# Shaping a minibinder for citrate lyase holo-[acyl-carrier protein] synthase

We start with a 63-residue, three-helix minibinder against citrate lyase holo-[acyl-carrier protein] synthase from Clostridiaceae.

Target sequence: MENKKTNETFVMPVKQVHPKMTKEMYEKLVNYRVKKCETIEKLHHTYNLPVITIRANYPGILKNNETTRFVIEEIGKTFDAFFHDKMLAEETYDTPEGPTTFYVLSGDARTLKENAVFIEQNHELGRFVDIDVYDIDEEYAITRFELHYEPRKCFLCDKSAKECSQNKTHSVEELIAFMEERVKEYIRNKE

Starting binder: MKKFLETFQEGISEVRSRYAKYSDDDDEDADEQYANLLEKLLEMFDDGDDGLLDKFLEFLANN

Predicted complex (target, then binder):
């Protein structure tokens, strides 16, 4: 008896060498940013607890791909292991900003952000995600700066990620290649 | 985060108003200008600073 898989997940091959974001792509990002804020407010209202988002930090424009989905899955395993006992909700989406998981966690928001920074800094793939913590009744996510952490480092050098991005120090292709090679190395080391 | 959302939506409304004017004037670069303004909006609103709307409106006045 044949049992055919019904998984319709298809990822288009990435062949763009120097693609430019269209107005339609920016519209999707802007509309998603509104929807993200509305979703976080709904979760705050429903649970009265901090909301955490984990997003893959992909340098290219086609952010939902095999590499970013793998990164979110692997970081999610670590997050589940750390916070299973505190977790009230968990949902992962492909979004215009890339694969993103939304969590509702019981706990002190500042402590949760300290743990988020620990994962970002110490997990082998932690550089490739942004873990944001949104406390109830706050306008913005808790920042590294307000907890006295140093800014995120660039993928490729010792300068801050913000400085390198602003100065366009590295090509998008270099950044993608670095991320993809580090994911391949991670997979090899797990075998 | 209600105030942040309202502020961001006001920034969106301003950019869309400019696009309507560019399109009405048969500006061939209207889509590119719109994309650039949306990119700037997203970039500025990543930082979470006070006065983001005022900073963005000042940017628009100069560009």
């Amino acid at each position: 008896m044949e049992n055919k898989k019904t998984n319709e997940t298809f990822v288009m091959p990435v062949k763009q060498v120097h693609p430019k974001m269209t107005k339609e792509m920016y519209e999707k990002l802007v509309n998603y940013r509104v929807k993200k804020c509305e979703t976080i407010e709904k979760l705050h209202h429903t649970y009265n607890l901090p909301v955490i988002t984990i997003r893959a930090n992909y340098p290219g424009i086609l952010k939902n791909n095999e590499t970013t989905r793998f990164v979110i899955e692997e970081i999610g395993k670590t997050f589940d292991a750390f916070f299973h006992d505190k977790m009230l909700a968990e949902e992962t989406y492909d979004t215009p900003e890339g694969p993103t998981t939304f969590y509702v966690l019981s706990g002190d928001a500042r402590t949760l952000k300290e743990n988020a920074v620990f994962i970002e800094q110490n997990h082998e793939l932690g550089r490739f995600v942004d873990i944001d913590v949104y406390d109830i009744d706050e306008e913005y996510a808790i920042t590294r700066f307000e907890l006295h952490y140093e800014p995120r480092k660039c993928f490729l050098c010792d300068k801050s990620a913000k400085e390198c991005s602003q100065n366009k120090t590295h090509s998008v292709e270099e950044l993608i290649a670095f991320m993809e090679e580090r994911v391949k190395e991670y997979i090899r080391n797990k075998e | 985060m209600k105030k942040f959302l309202e502020t961001f939506q006001e920034g969106i409304s301003e950019v869309r108003s400019r696009y309507a004017k560019y399109s009405d004037d048969d500006d061939e670069d209207a889509d590119e200008q719109y994309a650039n303004l949306l990119e700037k909006l997203l970039e500025m609103f990543d930082d979470g600073d006070d006065g983001l709307l005022d900073k963005f409106l000042e940017f628009l006045a100069n560009n």

The binder's first two helices lie against a target helix running from Lys23 to Glu41. Its N-terminus also reaches the target's Glu138–Tyr140 loop, while its Asp46 and Asp47 form salt bridges with target Arg33 and Lys162.

All structures and binding effects here are computed, and none has been measured. Each variant is compared with the reference, the best design so far. Mutated residues always belong to the binder.

## Met1 to Tyr, Lys2 to His, Asp31 to Tyr

Once these mutations are adopted, the binder is predicted to bind far more loosely. In the reference, Met1 nestles among target Cys37, Ile40, Glu41, Tyr134 and Glu139, Lys2 makes backbone hydrogen bonds, and Asp31 meets target Lys23. A rigid ring may fit poorly where flexible methionine sits, but the variant has no reliable placement to inspect.

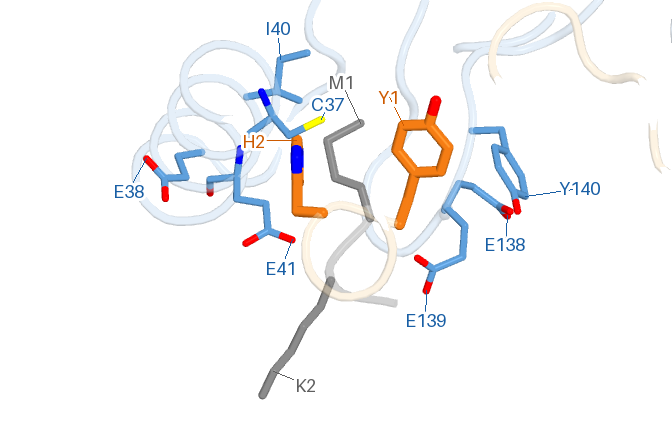
Met1 to Tyr and Lys2 to His, overlaid on the earlier pose near target Cys37, Ile40, Glu41 and Glu139, with old side chains gray, new ones orange and target residues blue. In every panel, a dashed line is a polar contact in that particular model; only those that persist from model to model count as bonds in the text.

## Phe4 to Leu, Asp31 to Phe, Glu39 to Gly

Here's the takeaway: predicted binding deteriorates sharply. The mutations remove the Phe4 ring from target Cys37 and Tyr140, the Asp31 charge from target Lys23, and the Glu39 hydrogen bond from target Tyr26. Glycine also tends to destabilize helices. No dependable complex emerges.

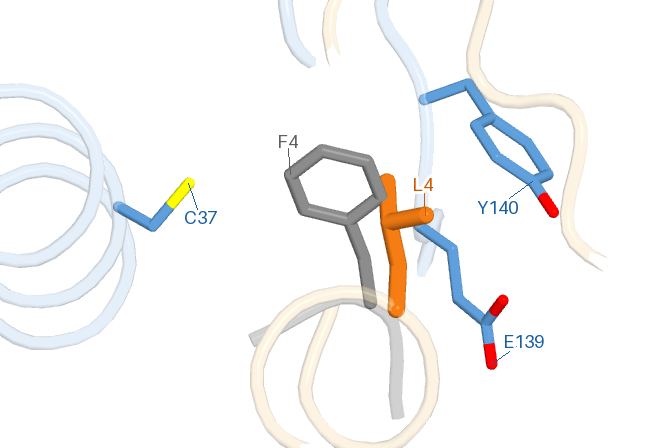
Phe4 to Leu beside target Cys37, Glu139 and Tyr140.

## Phe8 to Ile, Leu42 to Trp, Asp47 to Tyr

In this variant, the modelled association is much weaker than in the reference. Phe8 and Leu42 normally flank target Val30, so shrinking one and enlarging the other may spoil the fit. Tyrosine also cannot replace Asp47's salt bridge with target Lys162. The new arrangement remains uncertain.

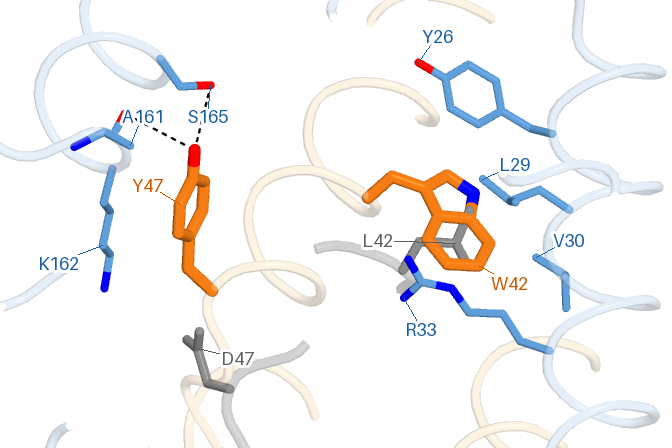
Leu42 to Trp and Asp47 to Tyr near target Tyr26, Leu29, Val30, Arg33 and Lys162.

## Lys3 to Glu, Glu39 to Gln

Following these mutations, the binder is expected to bind more weakly. Gln39 keeps the hydrogen bond to target Tyr26. Glu3, however, loses Lys3's contact with target Glu139, and Met1 slips off target Ile40 and Glu41. An acid facing this acidic loop may unsettle the N-terminus.

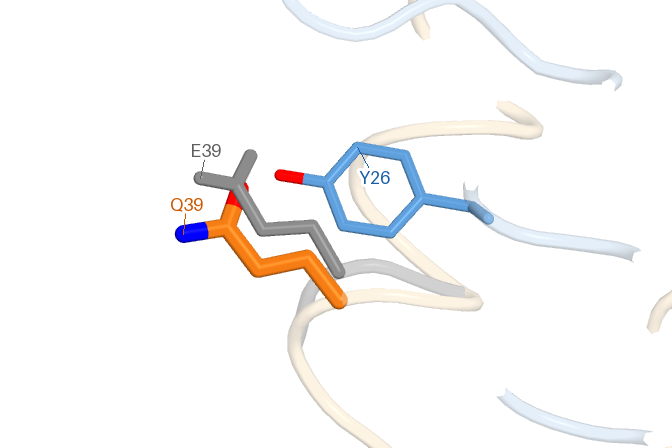
Glu39 to Gln beside target Tyr26.

## Arg16 to Tyr, Tyr19 to Phe, Asp47 to Ser

My guess, from the prediction, is that these mutations greatly weaken binding. Arg16 pairs with target Glu27 and hydrogen-bonds to target Asn31, Tyr19 rests against target Lys23, and Asp47 pairs with target Lys162. Removing these complementary charges could be costly, though the variant gives no trustworthy structure.

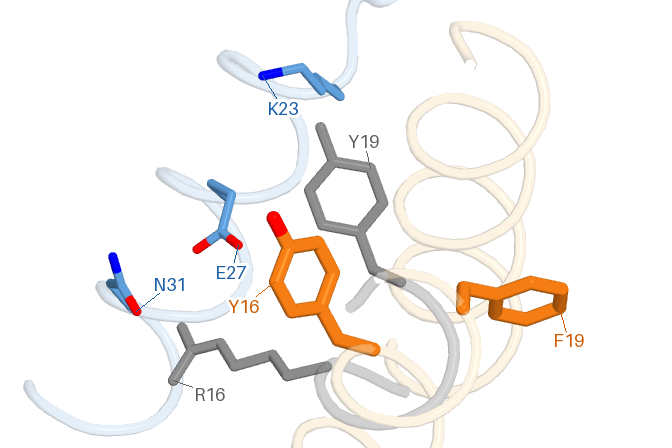
Arg16 to Tyr and Tyr19 to Phe, overlaid on the earlier pose near target Lys23, Glu27 and Asn31.

## Asp24 to Glu, Gly48 to Pro

This form of the binder is predicted to grip the target more tightly. Position 24 makes no lasting target contact with either acid. Gly48 only grazes target Tyr140, whereas Pro48 sits against it. Proline offers nonpolar surface and may stiffen the loop, a plausible explanation although the mutations come together. Both carry forward into the new reference.

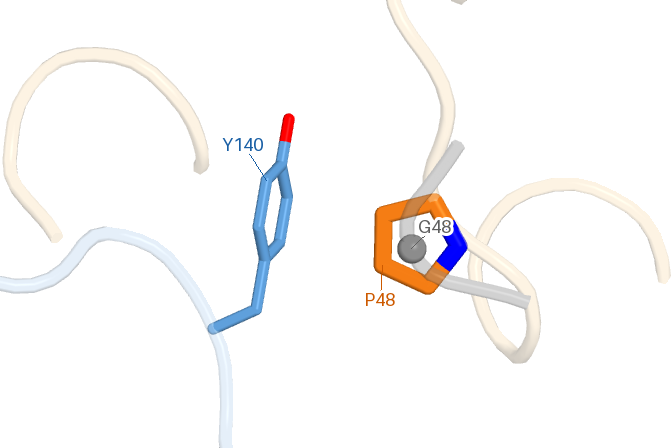
Gly48 to Pro beside target Tyr140.

## Asp49 to Thr, Asp50 to Pro, Phe59 to Trp

Once this variant is adopted, the binder is computed to bind more tightly. None of these positions steadily touches the target before or after, and Leu38 even loses contact with target Val30, so contacts do not explain the gain. A firmer, less acidic loop or a better-filled core might. All three mutations join the reference.

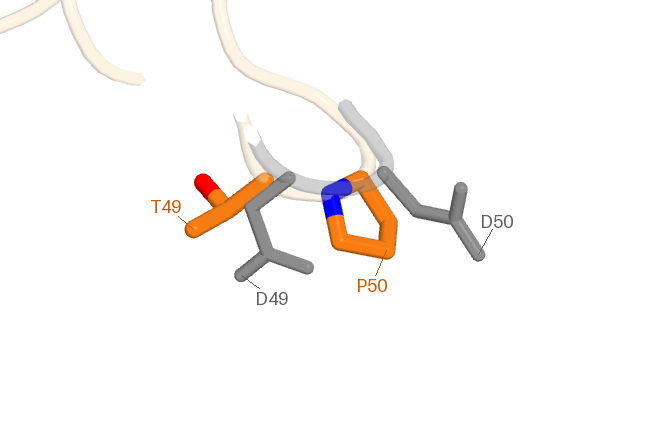
Asp49 to Thr and Asp50 to Pro, with no target residue close enough to draw.

## Gln9 to Asp, Tyr34 to Trp

The takeaway here is that computed binding deteriorates greatly. Trp34 preserves Tyr34's packing against target Lys23 and Glu27 and its hydrogen bond to the latter. Asp9, like Gln9, only brushes target Val34. Elsewhere, Lys3 and Phe4 lose backbone hydrogen bonds to target Glu139. The local contacts hardly account for so large a drop.

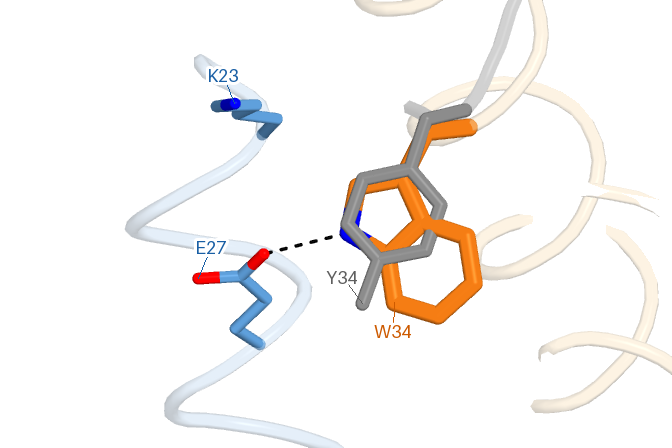
Tyr34 to Trp beside target Lys23 and Glu27.

## Leu5 to Lys, Tyr19 to Arg, Leu38 to Asp

In this variant, the predicted hold on the target is far weaker than in the reference. Leu5 covers target Val34 and Cys37, and Leu38 lies against target Tyr26 and Glu27, while Tyr19 is marginal. Charges are costly to bury, and Asp38 could repel target Glu27. These remain inferences, since no convincing complex is predicted.

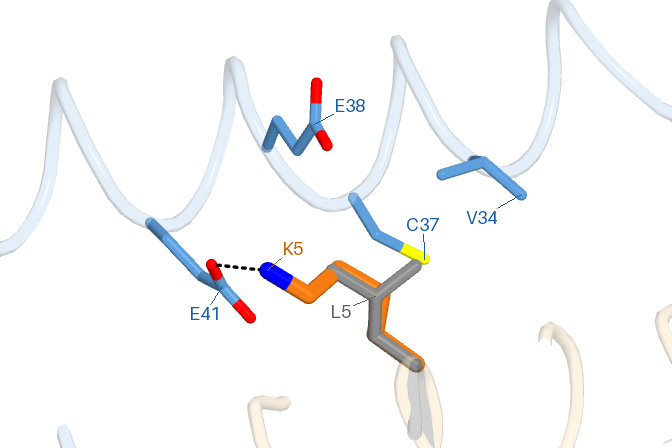
Leu5 to Lys near target Val34, Cys37, Glu38 and Glu41.

## Lys2 to Arg, Pro48 to Gly, Trp59 to Phe

Following these mutations, the modelled binder binds more weakly. Arg2 keeps the backbone hydrogen bond to target Glu41, and position 59 stays off the interface. Gly48 gives up most of the contact with target Tyr140, and Asp46 loses its salt bridge with target Arg33. This fits a useful role for Pro48 without isolating it.

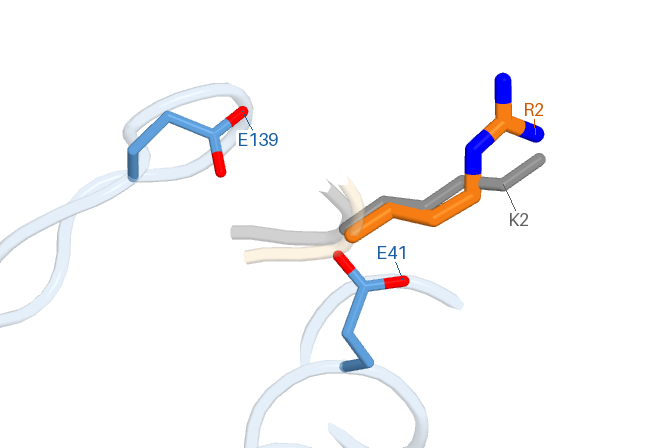
Lys2 to Arg near target Glu41 and Glu139.

## Leu5 to Ser, Leu57 to Arg

Going by the computation, my guess is that this pair weakens binding. Little Ser5 still reaches target Cys37 but no longer target Val34, and Met1 leaves target Cys37 and Ile40. Leucine may help seat the N-terminus. Position 57 stays clear of the target, although arginine could disturb the binder's fold.

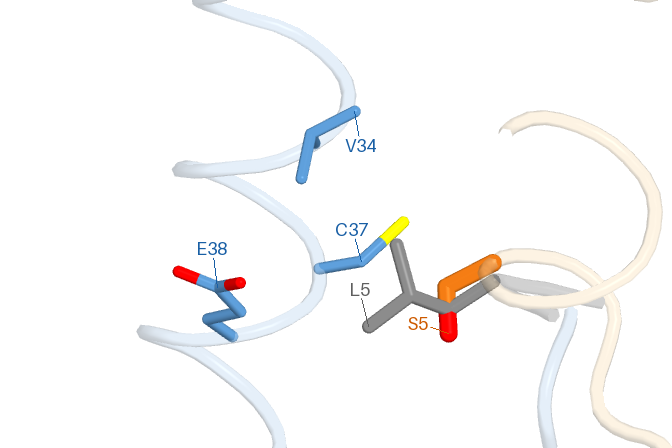
Leu5 to Ser near target Val34, Cys37 and Glu38.

## Arg16 to Ser, Asp31 to Gln, Glu39 to Leu

This form is expected to grip the target much less tightly. Ser16 loses the hydrogen bond to target Asn31, Gln31 only skims target Lys23, and Leu39 touches target Tyr26 but cannot hydrogen-bond to it. The whole binder shifts, suggesting that these polar contacts together help position it.

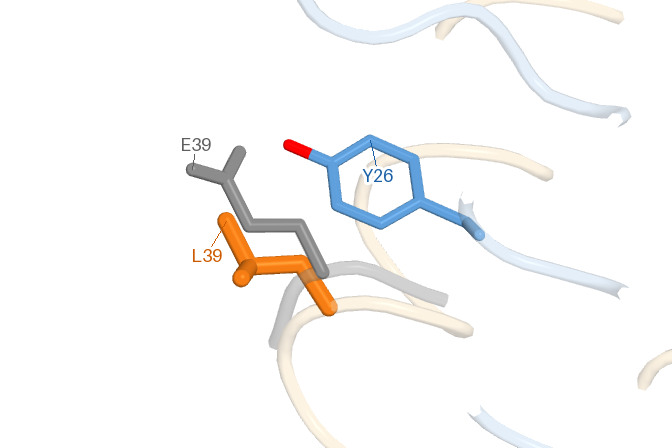
Glu39 to Leu beside target Tyr26.

## Phe8 to Arg, Tyr19 to Glu, Glu39 to Asp

With these mutations adopted, the binder is predicted to bind far more loosely. Arg8 abandons Phe8's patch on target Val30, Arg33 and Val34 and touches target Cys37 instead. Glu19 gains a salt bridge with target Lys23 but sits near the like-charged target Glu27. Asp39 keeps the contacts with target Tyr26. Lost hydrophobic packing probably contributes to the drop.

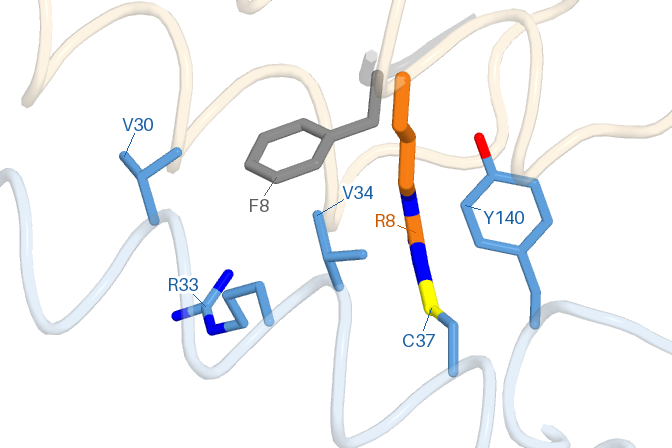
Phe8 to Arg near target Val30, Arg33, Val34, Cys37 and Tyr140.

## Leu5 to Phe, Tyr34 to Arg, Pro48 to Leu

Here's the takeaway for this set: expected binding falls steeply. Phenylalanine may crowd Leu5's site on target Val34 and Cys37, arginine brings positive charge near target Lys23, and leucine removes proline's rigidity beside target Tyr140. The variant's position is too uncertain to tell which matters.

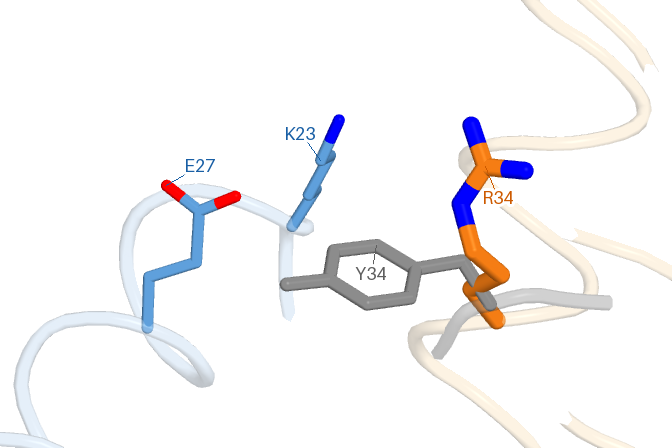
Tyr34 to Arg near target Lys23 and Glu27.

## Arg16 to Asn, Ala35 to Glu, Leu42 to Asp

In this variant, the computed association is much weaker than in the reference. Asn16 loses target Asn31. Glu35 gains a hydrogen bond to the backbone of target Lys23 but leaves target Tyr26. Asp42 forms a salt bridge with target Arg33, yet gives up Leu42's packing against target Tyr26 and Val30. The new polar contacts apparently cannot repay these losses.

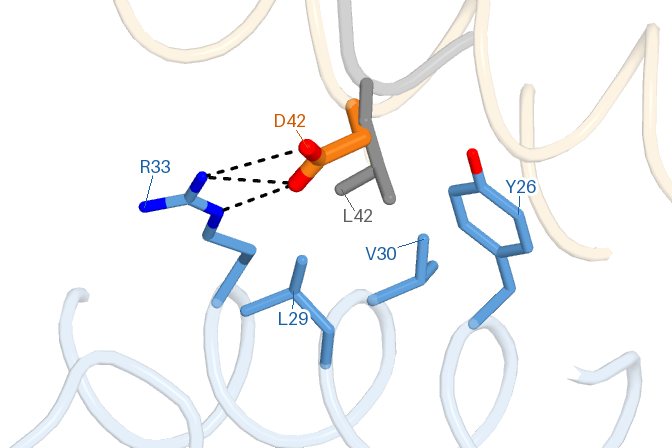
Leu42 to Asp near target Tyr26, Leu29, Val30 and Arg33.

## Leu5 to Ser, Leu53 to Phe

Following this pair, the binder is predicted to bind more weakly. Ser5 again loses target Val34, and Met1 lets go of target Tyr134 and Glu139. Position 53 has no lasting target contact either way. A similar decline with a different partner mutation points toward Ser5, though it is never tried alone.

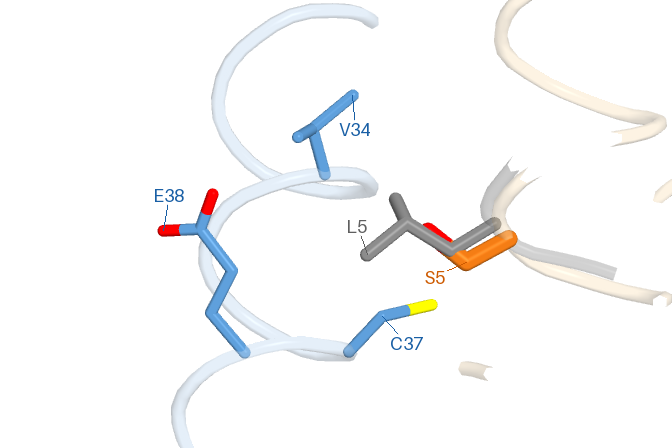
Leu5 to Ser beside target Val34, Cys37 and Glu38.

## The resulting design

The best design carries Asp24 to Glu, Gly48 to Pro, Asp49 to Thr, Asp50 to Pro and Phe59 to Trp. It is predicted to bind better than the start, with a confidently modelled interface.

Final binder: MKKFLETFQEGISEVRSRYAKYSEDDDEDADEQYANLLEKLLEMFDDPTPGLLDKFLEWLANN

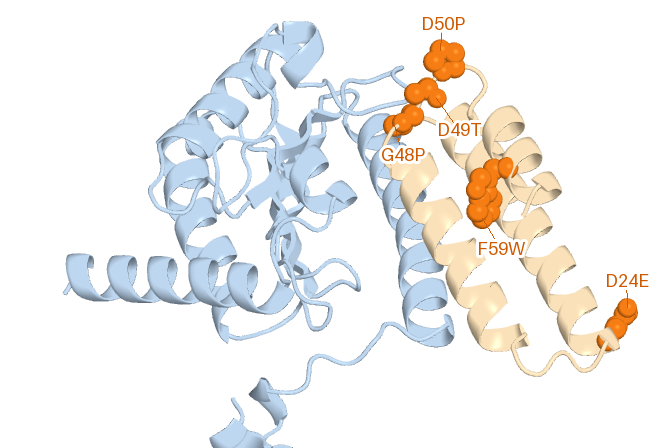
The whole final complex, with the target pale blue, the binder pale orange and side chains that differ from the start as orange spheres.

## What this target wants

Every variant combines mutations, so preferences at single positions are inferences. The predictions favor a hydrophobic strip along the target helix: binder Met1 by target Cys37 and Ile40, Phe4 by target Tyr140, Leu5 and Phe8 over target Val34, and Leu42 against target Tyr26, Leu29 and Val30. Small Ala35 and nonpolar Leu38 complete the cover of target Tyr26.

Around that strip, they favor keeping the binder's N-terminal backbone against the target's acidic loop, long Arg16 reaching target Asn31, and Tyr34 bonding to target Glu27. Acids suit the other edges, with binder Asp31 by target Lys23, Glu39 at target Tyr26, and Asp46 and Asp47 facing target Arg33 and Lys162.

The predicted gains come with changes outside the central strip, including prolines in the binder's loop at positions 48 and 50. The predictions argue against charging or resizing the hydrophobic residues, shortening Arg16, placing an acid at binder position 3, or trading nonpolar packing for a new salt bridge.